Antibody Fv mutations against a bacterial glutaredoxin

The Fv covered a patch of this glutaredoxin made up of a helix bearing valines and glutamates, the arginine-rich loop after it, and a neighbouring strand with exposed backbone and isoleucines. Every structure described here was computed, and each gain, loss or unchanged outcome is likewise a calculated estimate, not a measurement.

Target sequence: MNHIEIYSTNQCPWCNRAKSLLQAKGLDYEEIDVSSDQARLVEMVERSGRRTVPQIFIDDIAIGGFNELSKLDLSEIKAKKSANDTHY

Starting Fv: VH: QVQLQQSGPEDVKPGASVKISCKASGYSFTKRNYAWNWVKQSPGKGLEWLAHILTAGITEYNPSLKSRATLTVDKSSSTVYLELRSLTSEDSSVYYCARREYTRGNSRMSYWGQGTTVTVSS VL: DIVMTQTPSSLPVSLGDQASISCRSSQSEYAPVLSMLLEWYLQKPGQSPKLLIYKVSNRYSGVPDRFSGSGSGTDFTLKISRVEAEDLGIYYCFQSFDTPFTFGAGTKLELK

This is the structural model for those sequences.
């Protein structure tokens, strides 16, 4: 299973588009909100070299933002919704 | 061990273009989050960051280049190229490539090429 | 653009002296984050720049412990506790938080 992470803020149209693309492909992701968390913002910059959202990682590899994600062939990626989105 | 080897010196006329290369050896190009940076140093002057290309293919350019530069990557040869167009005498400089690795807590630009001298003269 | 102001531009020393080089960022809004991506380089004559310090205070592999970096917010310092001949050259600070990334203008460490 591949692990997908997206760094986002609360009001980010491009983040919403990226999340919608992943959801349409049936791919789970961990969302990391950087709106009020400077430690997570620093982490995003250290991992990606960029200070803008969204920043998307697949298995720790920096994909970029929505534009880069939208051009990727995701057919070989296997990720399910995380357990925290599931009601038991 | 990583080594960055740059192409040799260029002597060109105003208005010409150059394409200089930076070849990485000793490590896989695609397994980590890298940025290949280009840095300019005019004779007797300091360092100016010009541009970088990230593993994902994202490029960012210093506005001082006035859209005269293009970065490309040949993944099969682990080589990054900087093309500079419409050259003037102000472009006469040494051009360094430098590789940055992006990781949690250890992001740093530790590997540098030997530099490529570009001389623009009429 | 973030401007990195380095002082002094020239620092004459005797071998064995302590040396101190200052770097100040023009950044205002993201000063706490900038400190995580501040680096120091040494360039010796005829050579490529070499990384000394990353992340304000972390010495790169092989860098002697007489080099130390410090600072926070917008003010950063590189110190050399006892200058040796191999330490002579031009020192640059560098920010890689916001593009265009920027170097300070450099500080030439030279013998009196």
């Amino acid at each position: 299973m591949n692990h997908i992470e997206i760094y986002s803020t609360n009001q980010c149209p491009w983040c919403n588009r990226a999340k919608s693309l992943l959801q349409a492909k049936g791919l789970d992701y961990e969302e990391i909100d950087v709106s009020s968390d400077q430690a997570r913002l620093v982490e995003m910059v250290e991992r990606s070299g960029r200070r803008t959202v969204p920043q998307i990682f697949i298995d720790d590899i920096a994909i970029g933002g929505f534009n880069e994600l939208s051009k990727l062939d995701l057919s070989e990626i296997k990720a399910k919704k995380s357990a925290n989105d599931t009601h038991y | 061990q990583v080594q960055l080897q740059q192409s040799g010196p260029e002597d060109v006329k105003p208005g010409a273009s150059v394409k200089i290369s930076c070849k990485a050896s000793g490590y896989s190009f695609t397994k980590r989050n890298y940025a290949w940076n280009w840095v300019k140093q005019s004779p007797g002057k300091g360092l100016e960051w010009l541009a970088h290309i990230l593993t994902a293919g994202i490029t960012e350019y210093n506005p001082s280049l006035k859209s005269r530069a293009t970065l490309t990557v040949d993944k099969s040869s682990s080589t990054v190229y900087l093309e500079l167009r419409s050259l003037t005498s102000e472009d006469s400089s040494v051009y360094y490539c430098a590789r940055r690795e992006y990781t949690r807590g250890n992001s740093r630009m530790s590997y540098w090429g030997q530099g490529t001298t570009v001389t623009v003269s009429s | 653009d973030i401007v990195m102001t380095q002082t002094p531009s020239s620092l004459p020393v005797s071998l064995g002296d302590q040396a101190s080089i200052s770097c100040r960022s023009s950044q205002s809004e993201y000063a706490p984050v900038l400190s995580m991506l501040l680096e120091w380089y040494l360039q010796k004559p005829g050579q490529s720049p070499k990384l000394l310090i990353y992340k304000v205070s972390n010495r790169y592999s092989g860098v002697p412990d007489r080099f130390s970096g410090s600072g926070s917010g917008t003010d950063f310092t590189l110190k050399i506790s006892r200058v040796e001949a191999e330490d002579l050259g031009i020192y640059y600070c560098f920010q890689s938080f916001d593009t265009p990334f920027t170097f300070g203008a450099g500080t030439k460490l030279e013998l009196k």

Numbering is sequential along each chain. Each mutant was compared with the parent sequence, meaning the best design up to that point.

1. Heavy-chain p.Asn33Glu / light-chain p.Phe97Leu was predicted to impair binding severely. In the parent, heavy-chain Asn33 (CDR-H1) hydrogen-bonded to the backbone of target Asp60 and Ala62, while light-chain Phe97 (CDR-L3) lay against target Val45 and Arg51. The mutant could not be placed reliably on the target. Glutamate lacks asparagine's amide donor, a possible cause, although the two mutations were not separated here.

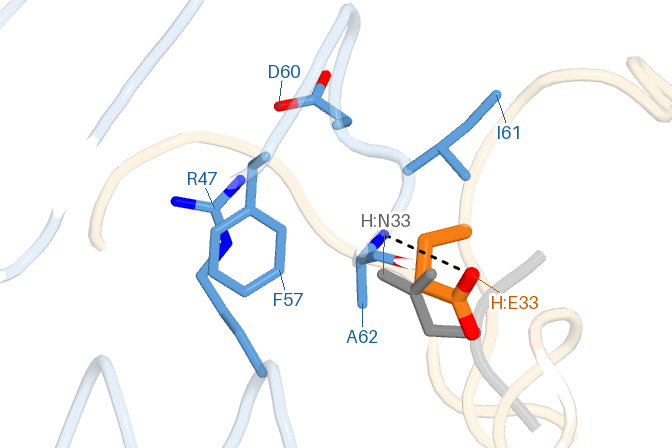
Heavy-chain p.Asn33Glu beside target Asp60, Ile61 and Ala62, with the old side chain gray, the new one orange and target residues blue. Dashes in these pictures mark polar contacts in a single prediction; a bond that most other predictions lack is treated as absent in the text.

2. Heavy-chain p.Ile58Val / light-chain p.Phe97Leu was a much poorer predicted binder. Heavy-chain Ile58 (CDR-H2) had rested on target Arg50 and Glu68, which the shorter valine only grazed. Light-chain Leu97 kept target Arg51 but lost Val45. The backbone hydrogen bond from heavy-chain Thr103 to target Glu46 also disappeared, suggesting a disturbance beyond the two shortened side chains.

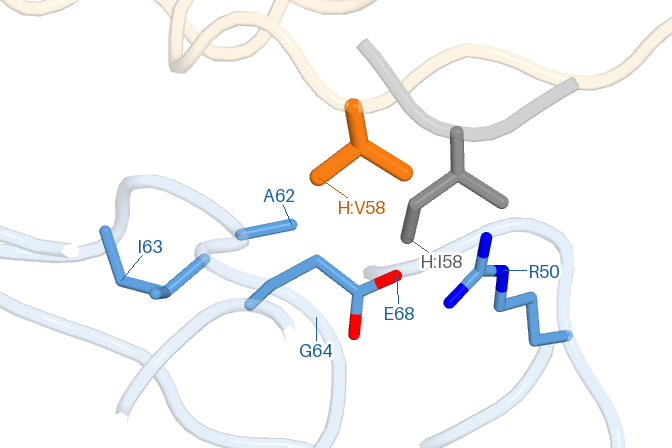
Heavy-chain p.Ile58Val with target Arg50, Ile63 and Glu68.

3. On its own, light-chain p.Phe97Leu was predicted to be tolerated, and the parent was retained. Leucine again met target Arg51 without reaching Val45, and light-chain Tyr30 gained contact with that arginine, perhaps compensating. The two earlier losses therefore seemed to require the heavy-chain mutations, alone or combined with this one.

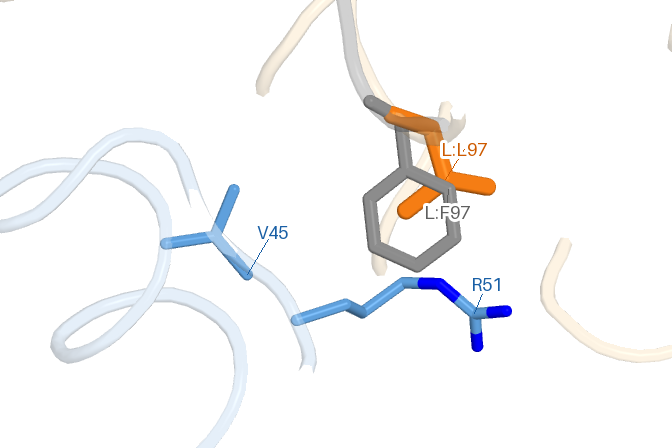
Light-chain p.Phe97Leu with target Val45 and Arg51.

4. Heavy-chain p.Thr30Gly / p.Thr103His with light-chain p.Tyr30Phe was predicted to impair binding. Heavy-chain position 30 remained marginal to target Ile61, and light-chain Phe30 settled against target Arg51. In CDR-H3, however, His103 lacked threonine's backbone hydrogen bond to target Glu46, and Arg104 lost its salt bridge to target Glu5. A displaced loop may have outweighed the added packing.

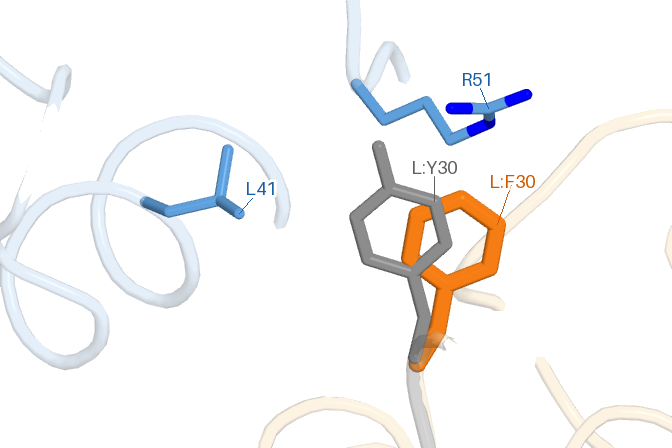
Light-chain p.Tyr30Phe with target Leu41 and Arg51.

5. Light-chain p.Leu37Trp left predicted binding essentially unchanged and was not kept. Leucine at this CDR-L1 position had touched target Val45, and the larger indole extended to Glu46. Heavy-chain Asn33 also gained a hydrogen bond to the backbone of target Arg47. The contacts did not explain why these additions brought no benefit.

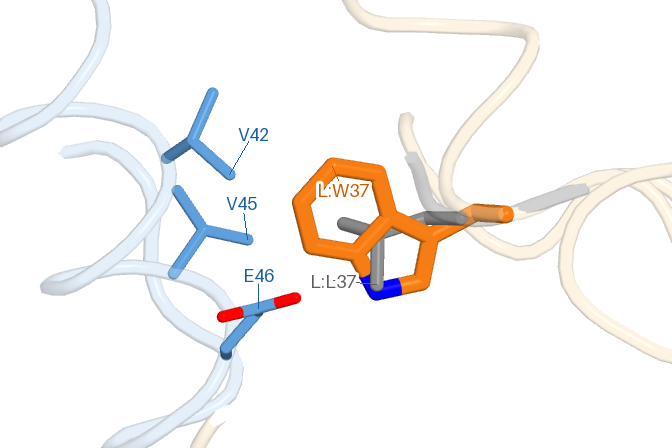
Light-chain p.Leu37Trp with target Val42, Val45 and Glu46.

6. Heavy-chain p.Ala56Asp was predicted to be highly damaging. The alanine, in CDR-H2, had sat against target Ile63. Aspartate gave up that contact and only brushed target Arg50, forming no salt bridge, while heavy-chain Ile58 lost target Glu68. A carboxylate is costly to strip of water and probably suited this nonpolar spot badly.

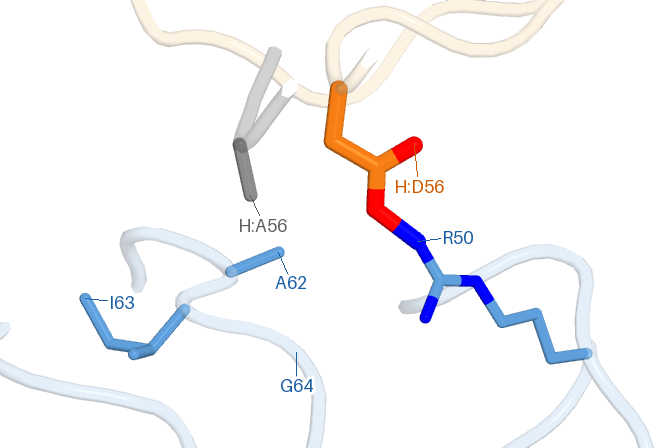
Heavy-chain p.Ala56Asp with target Arg50, Ala62 and Ile63.

7. Heavy-chain p.Asn33Phe / p.Arg104Lys with light-chain p.Phe97Trp gave a far poorer predicted binder, with no dependable model of the complex. The mutations altered the heavy-chain residues bonding to the target's strand backbone and Glu5, along with the light-chain ring against target Val45 and Arg51. Phenylalanine cannot reproduce asparagine's side-chain hydrogen bonds, but any of the three could have contributed.

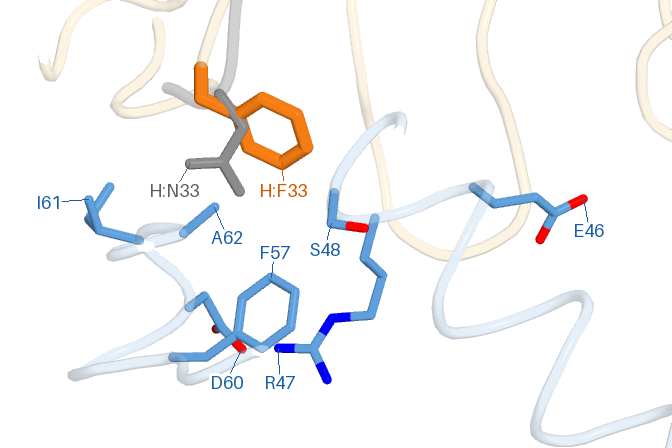
Heavy-chain p.Asn33Phe, laid onto the parent's pose, with target Arg47, Asp60, Ile61 and Ala62.

8. For heavy-chain p.Tyr102Val, the predicted effect was neutral, so the parent stood. The CDR-H3 tyrosine had spanned target Glu46 through Gly49, whereas valine scarcely reached Glu46 and Arg47. Nearby contacts rearranged, with heavy-chain Asn33 exchanging its backbone partner Asp60 for Arg47 on the target. Despite its broad footprint, the ring appeared dispensable.

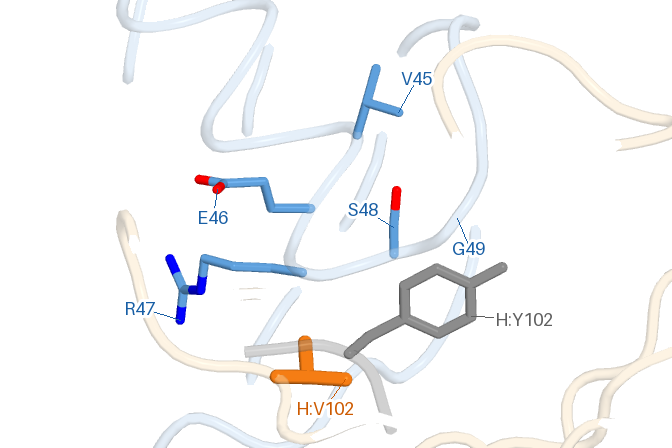
Heavy-chain p.Tyr102Val with target Glu46, Arg47, Ser48 and Gly49.

9. Heavy-chain p.Arg104Tyr / light-chain p.Lys55His was predicted to be damaging. Two salt bridges were lost, from heavy-chain Arg104 to target Glu5 and from light-chain Lys55 (CDR-L2) to target Glu46. The tyrosine lay against target Glu43 and Glu46, and the histidine made only a glancing contact. Removing a positive charge near target Arg47 apparently did not repay the lost pairings.

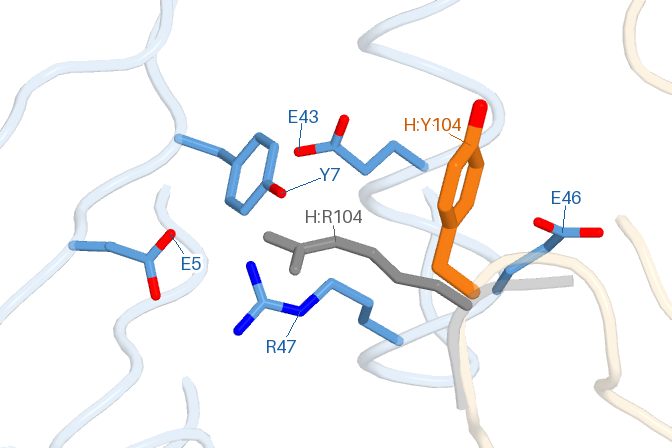
Heavy-chain p.Arg104Tyr with target Glu5, Glu43, Glu46 and Arg47.

10. Heavy-chain p.Asn33Val / light-chain p.Phe97Trp was predicted to impair binding greatly. Valine touched target Ala62 but made neither of asparagine's hydrogen bonds. Tryptophan exchanged packing on target Val45 and Arg51 for a backbone hydrogen bond to Arg51, and CDR-H2 lost contacts with target Ile63 and Glu68. All three replacements of heavy-chain Asn33 had removed its amide and fared badly, though none was tested alone.

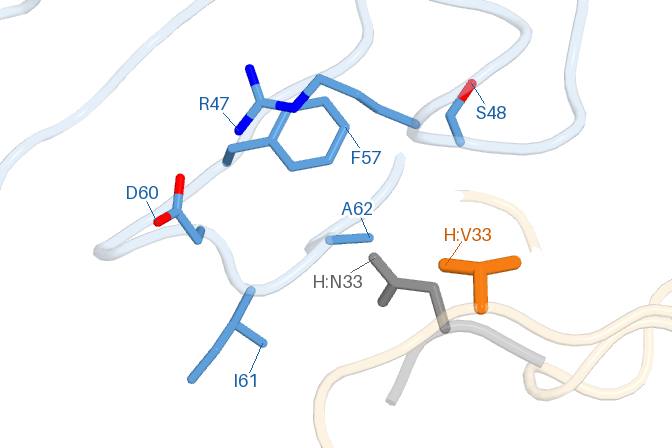
Heavy-chain p.Asn33Val with target Asp60, Ile61 and Ala62.

11. Heavy-chain p.Ala56Leu / p.Glu60Thr was a much poorer predicted binder. Leucine met target Ile61 instead of Ile63, and threonine reduced the salt bridge with target Arg50 to a hydrogen bond. Heavy-chain Leu54 and Ile58 also lost their packing on that arginine. Either the extra bulk or the missing charge could have unsettled CDR-H2.

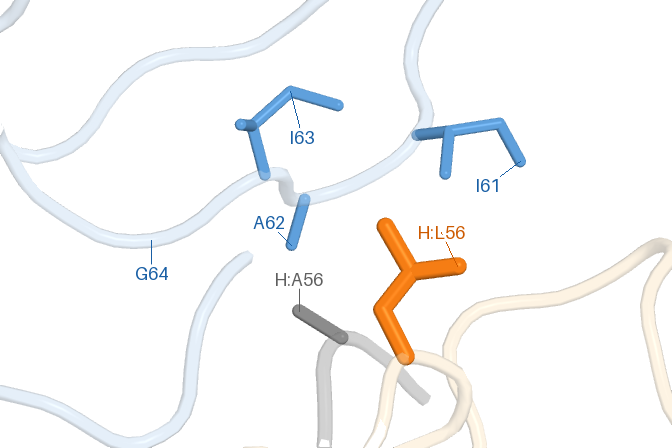
Heavy-chain p.Ala56Leu with target Ile61, Ala62 and Ile63.

12. Light-chain p.Tyr30Phe / p.Leu37Phe / p.Phe101Tyr was predicted to improve binding and became the parent sequence. Phe30 turned a marginal contact with target Arg51 into steady packing. Phe37 covered target Val42, Val45 and Glu46, where leucine had reached only Val45. Tyr101, in CDR-L3, added a hydrogen bond to the backbone of target Gly49, presumably through its new hydroxyl. Each was a plausible contributor.

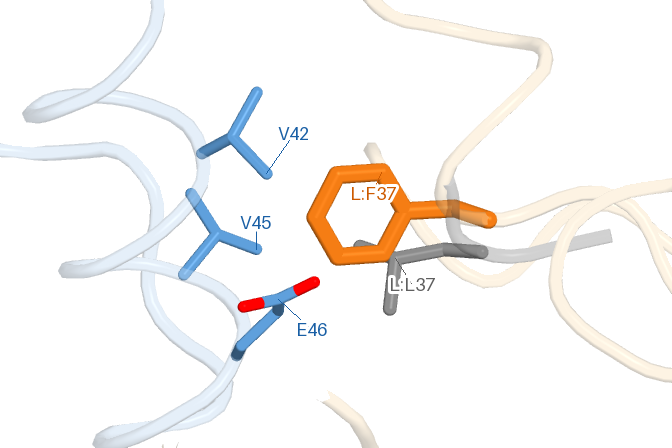
Light-chain p.Leu37Phe with target Val42, Val45 and Glu46.

13. Light-chain p.Phe30Tyr / p.Val56Leu was predicted to be tolerated but was not adopted. The restored tyrosine loosened the contact with target Arg51, and neither residue at light-chain position 56 engaged the target consistently. This suggested that the preceding gain owed more to light-chain Phe37, Tyr101 or both than to Phe30.

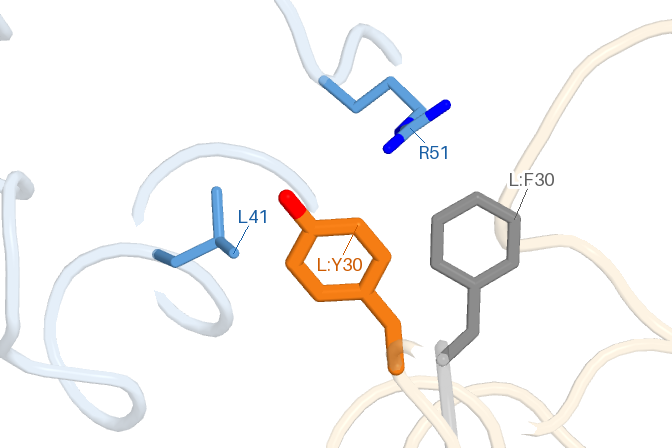
Light-chain p.Phe30Tyr with target Leu41 and Arg51.

14. Heavy-chain p.Ile58Val was predicted to be advantageous and was carried forward. Valine packed against target Ile63 in place of Arg50 and Glu68. Heavy-chain Thr59 gained a backbone hydrogen bond to target Arg50, and heavy-chain Arg104 reached target Glu43, although heavy-chain Asn33 lost its bond to target Asp60. The same valine had fared badly in mutant 2, with a different light chain, so its value probably depended on how the whole Fv was seated.

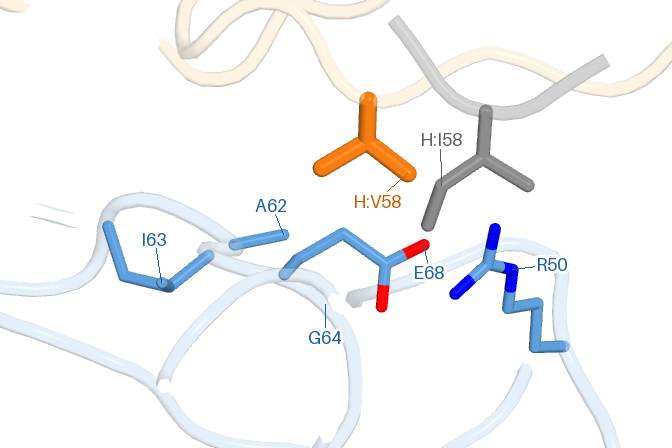
Heavy-chain p.Ile58Val with target Arg50, Ile63, Gly64 and Glu68.

15. Heavy-chain p.Glu60Asp / p.Tyr102Leu was a better predicted binder and replaced the parent. Aspartate preserved the salt bridge and packing with target Arg50, while leucine retained only target Arg47 from tyrosine's footprint. Heavy-chain His52 and Ser107 now met target Gly49 and Glu46, respectively. Heavy-chain Asn33 regained its bond to target Asp60, though Thr103 on the same chain lost its bond to target Glu46. The two smaller side chains may together have allowed a closer fit.

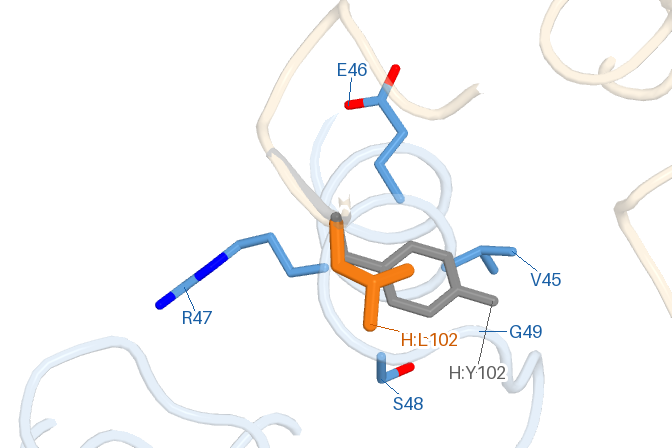
Heavy-chain p.Tyr102Leu with target Glu46, Arg47, Ser48 and Gly49.

16. Light-chain p.Phe37Trp was predicted to impair binding severely and was discarded. Tryptophan touched the same target residues, Val42, Val45 and Glu46, but heavy-chain His52, Asp60 and Ser107 lost their packing on target Gly49, Arg50 and Glu46. The indole had been tolerated in the starting design, so the remodelled interface may have left less room for it.

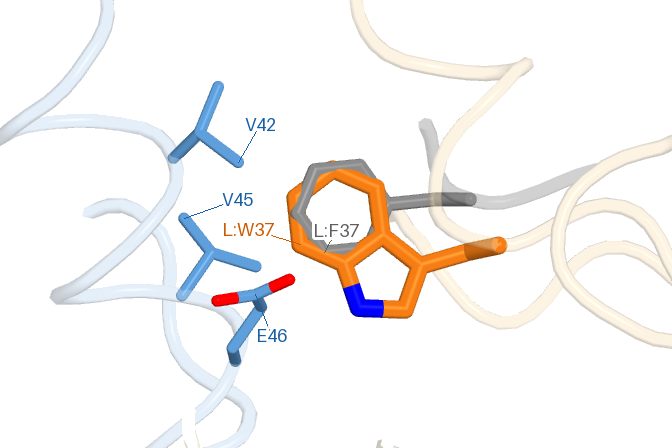
Light-chain p.Phe37Trp with target Val42, Val45 and Glu46.

The best design was mutant 15, a far better predicted binder than the start, with a confidently modelled interface. It carried heavy-chain p.Ile58Val / p.Glu60Asp / p.Tyr102Leu and light-chain p.Tyr30Phe / p.Leu37Phe / p.Phe101Tyr.

Final Fv: VH: QVQLQQSGPEDVKPGASVKISCKASGYSFTKRNYAWNWVKQSPGKGLEWLAHILTAGVTDYNPSLKSRATLTVDKSSSTVYLELRSLTSEDSSVYYCARRELTRGNSRMSYWGQGTTVTVSS VL: DIVMTQTPSSLPVSLGDQASISCRSSQSEFAPVLSMFLEWYLQKPGQSPKLLIYKVSNRYSGVPDRFSGSGSGTDFTLKISRVEAEDLGIYYCFQSFDTPYTFGAGTKLELK

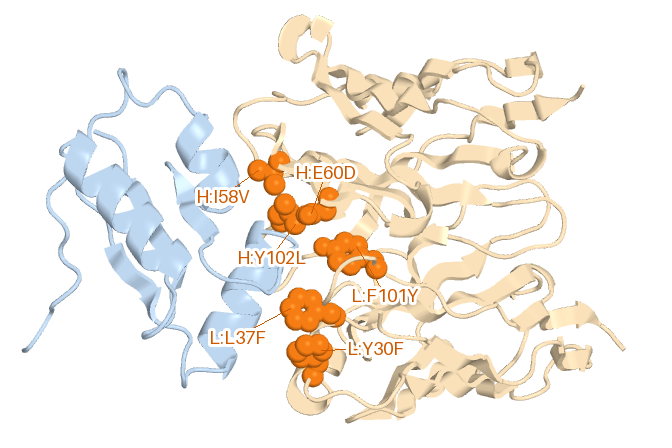
The final complex, with the target pale blue, the Fv pale orange and side chains differing from the start as orange spheres.

Against this target, the predictions favored hydrogen-bond donors for exposed backbone: heavy-chain Asn33 for target Arg47, Asp60 and Ala62, and light-chain Tyr101 for target Gly49. They also favored complementary charges, with an acid at heavy-chain position 60 for target Arg50 and heavy-chain Arg104 for target Glu5 and Glu43. Light-chain Asp98 paired with target Arg51 in both the starting and final designs but was never varied.

Nonpolar contacts did best when sized to their surroundings. In the final setting, the predictions favored phenylalanine at light-chain position 37 over target Val42 and Val45, and valine at heavy-chain position 58 against target Ile63, with alanine kept at heavy-chain position 56. Heavy-chain position 102 did not need a ring. The clearest changes to avoid were aspartate at heavy-chain position 56 and, once the interface had been remodelled, tryptophan at light-chain position 37. Replacing heavy-chain Asn33 or removing the salt-bridging charges was also disfavored, though only combined mutations supported those predictions.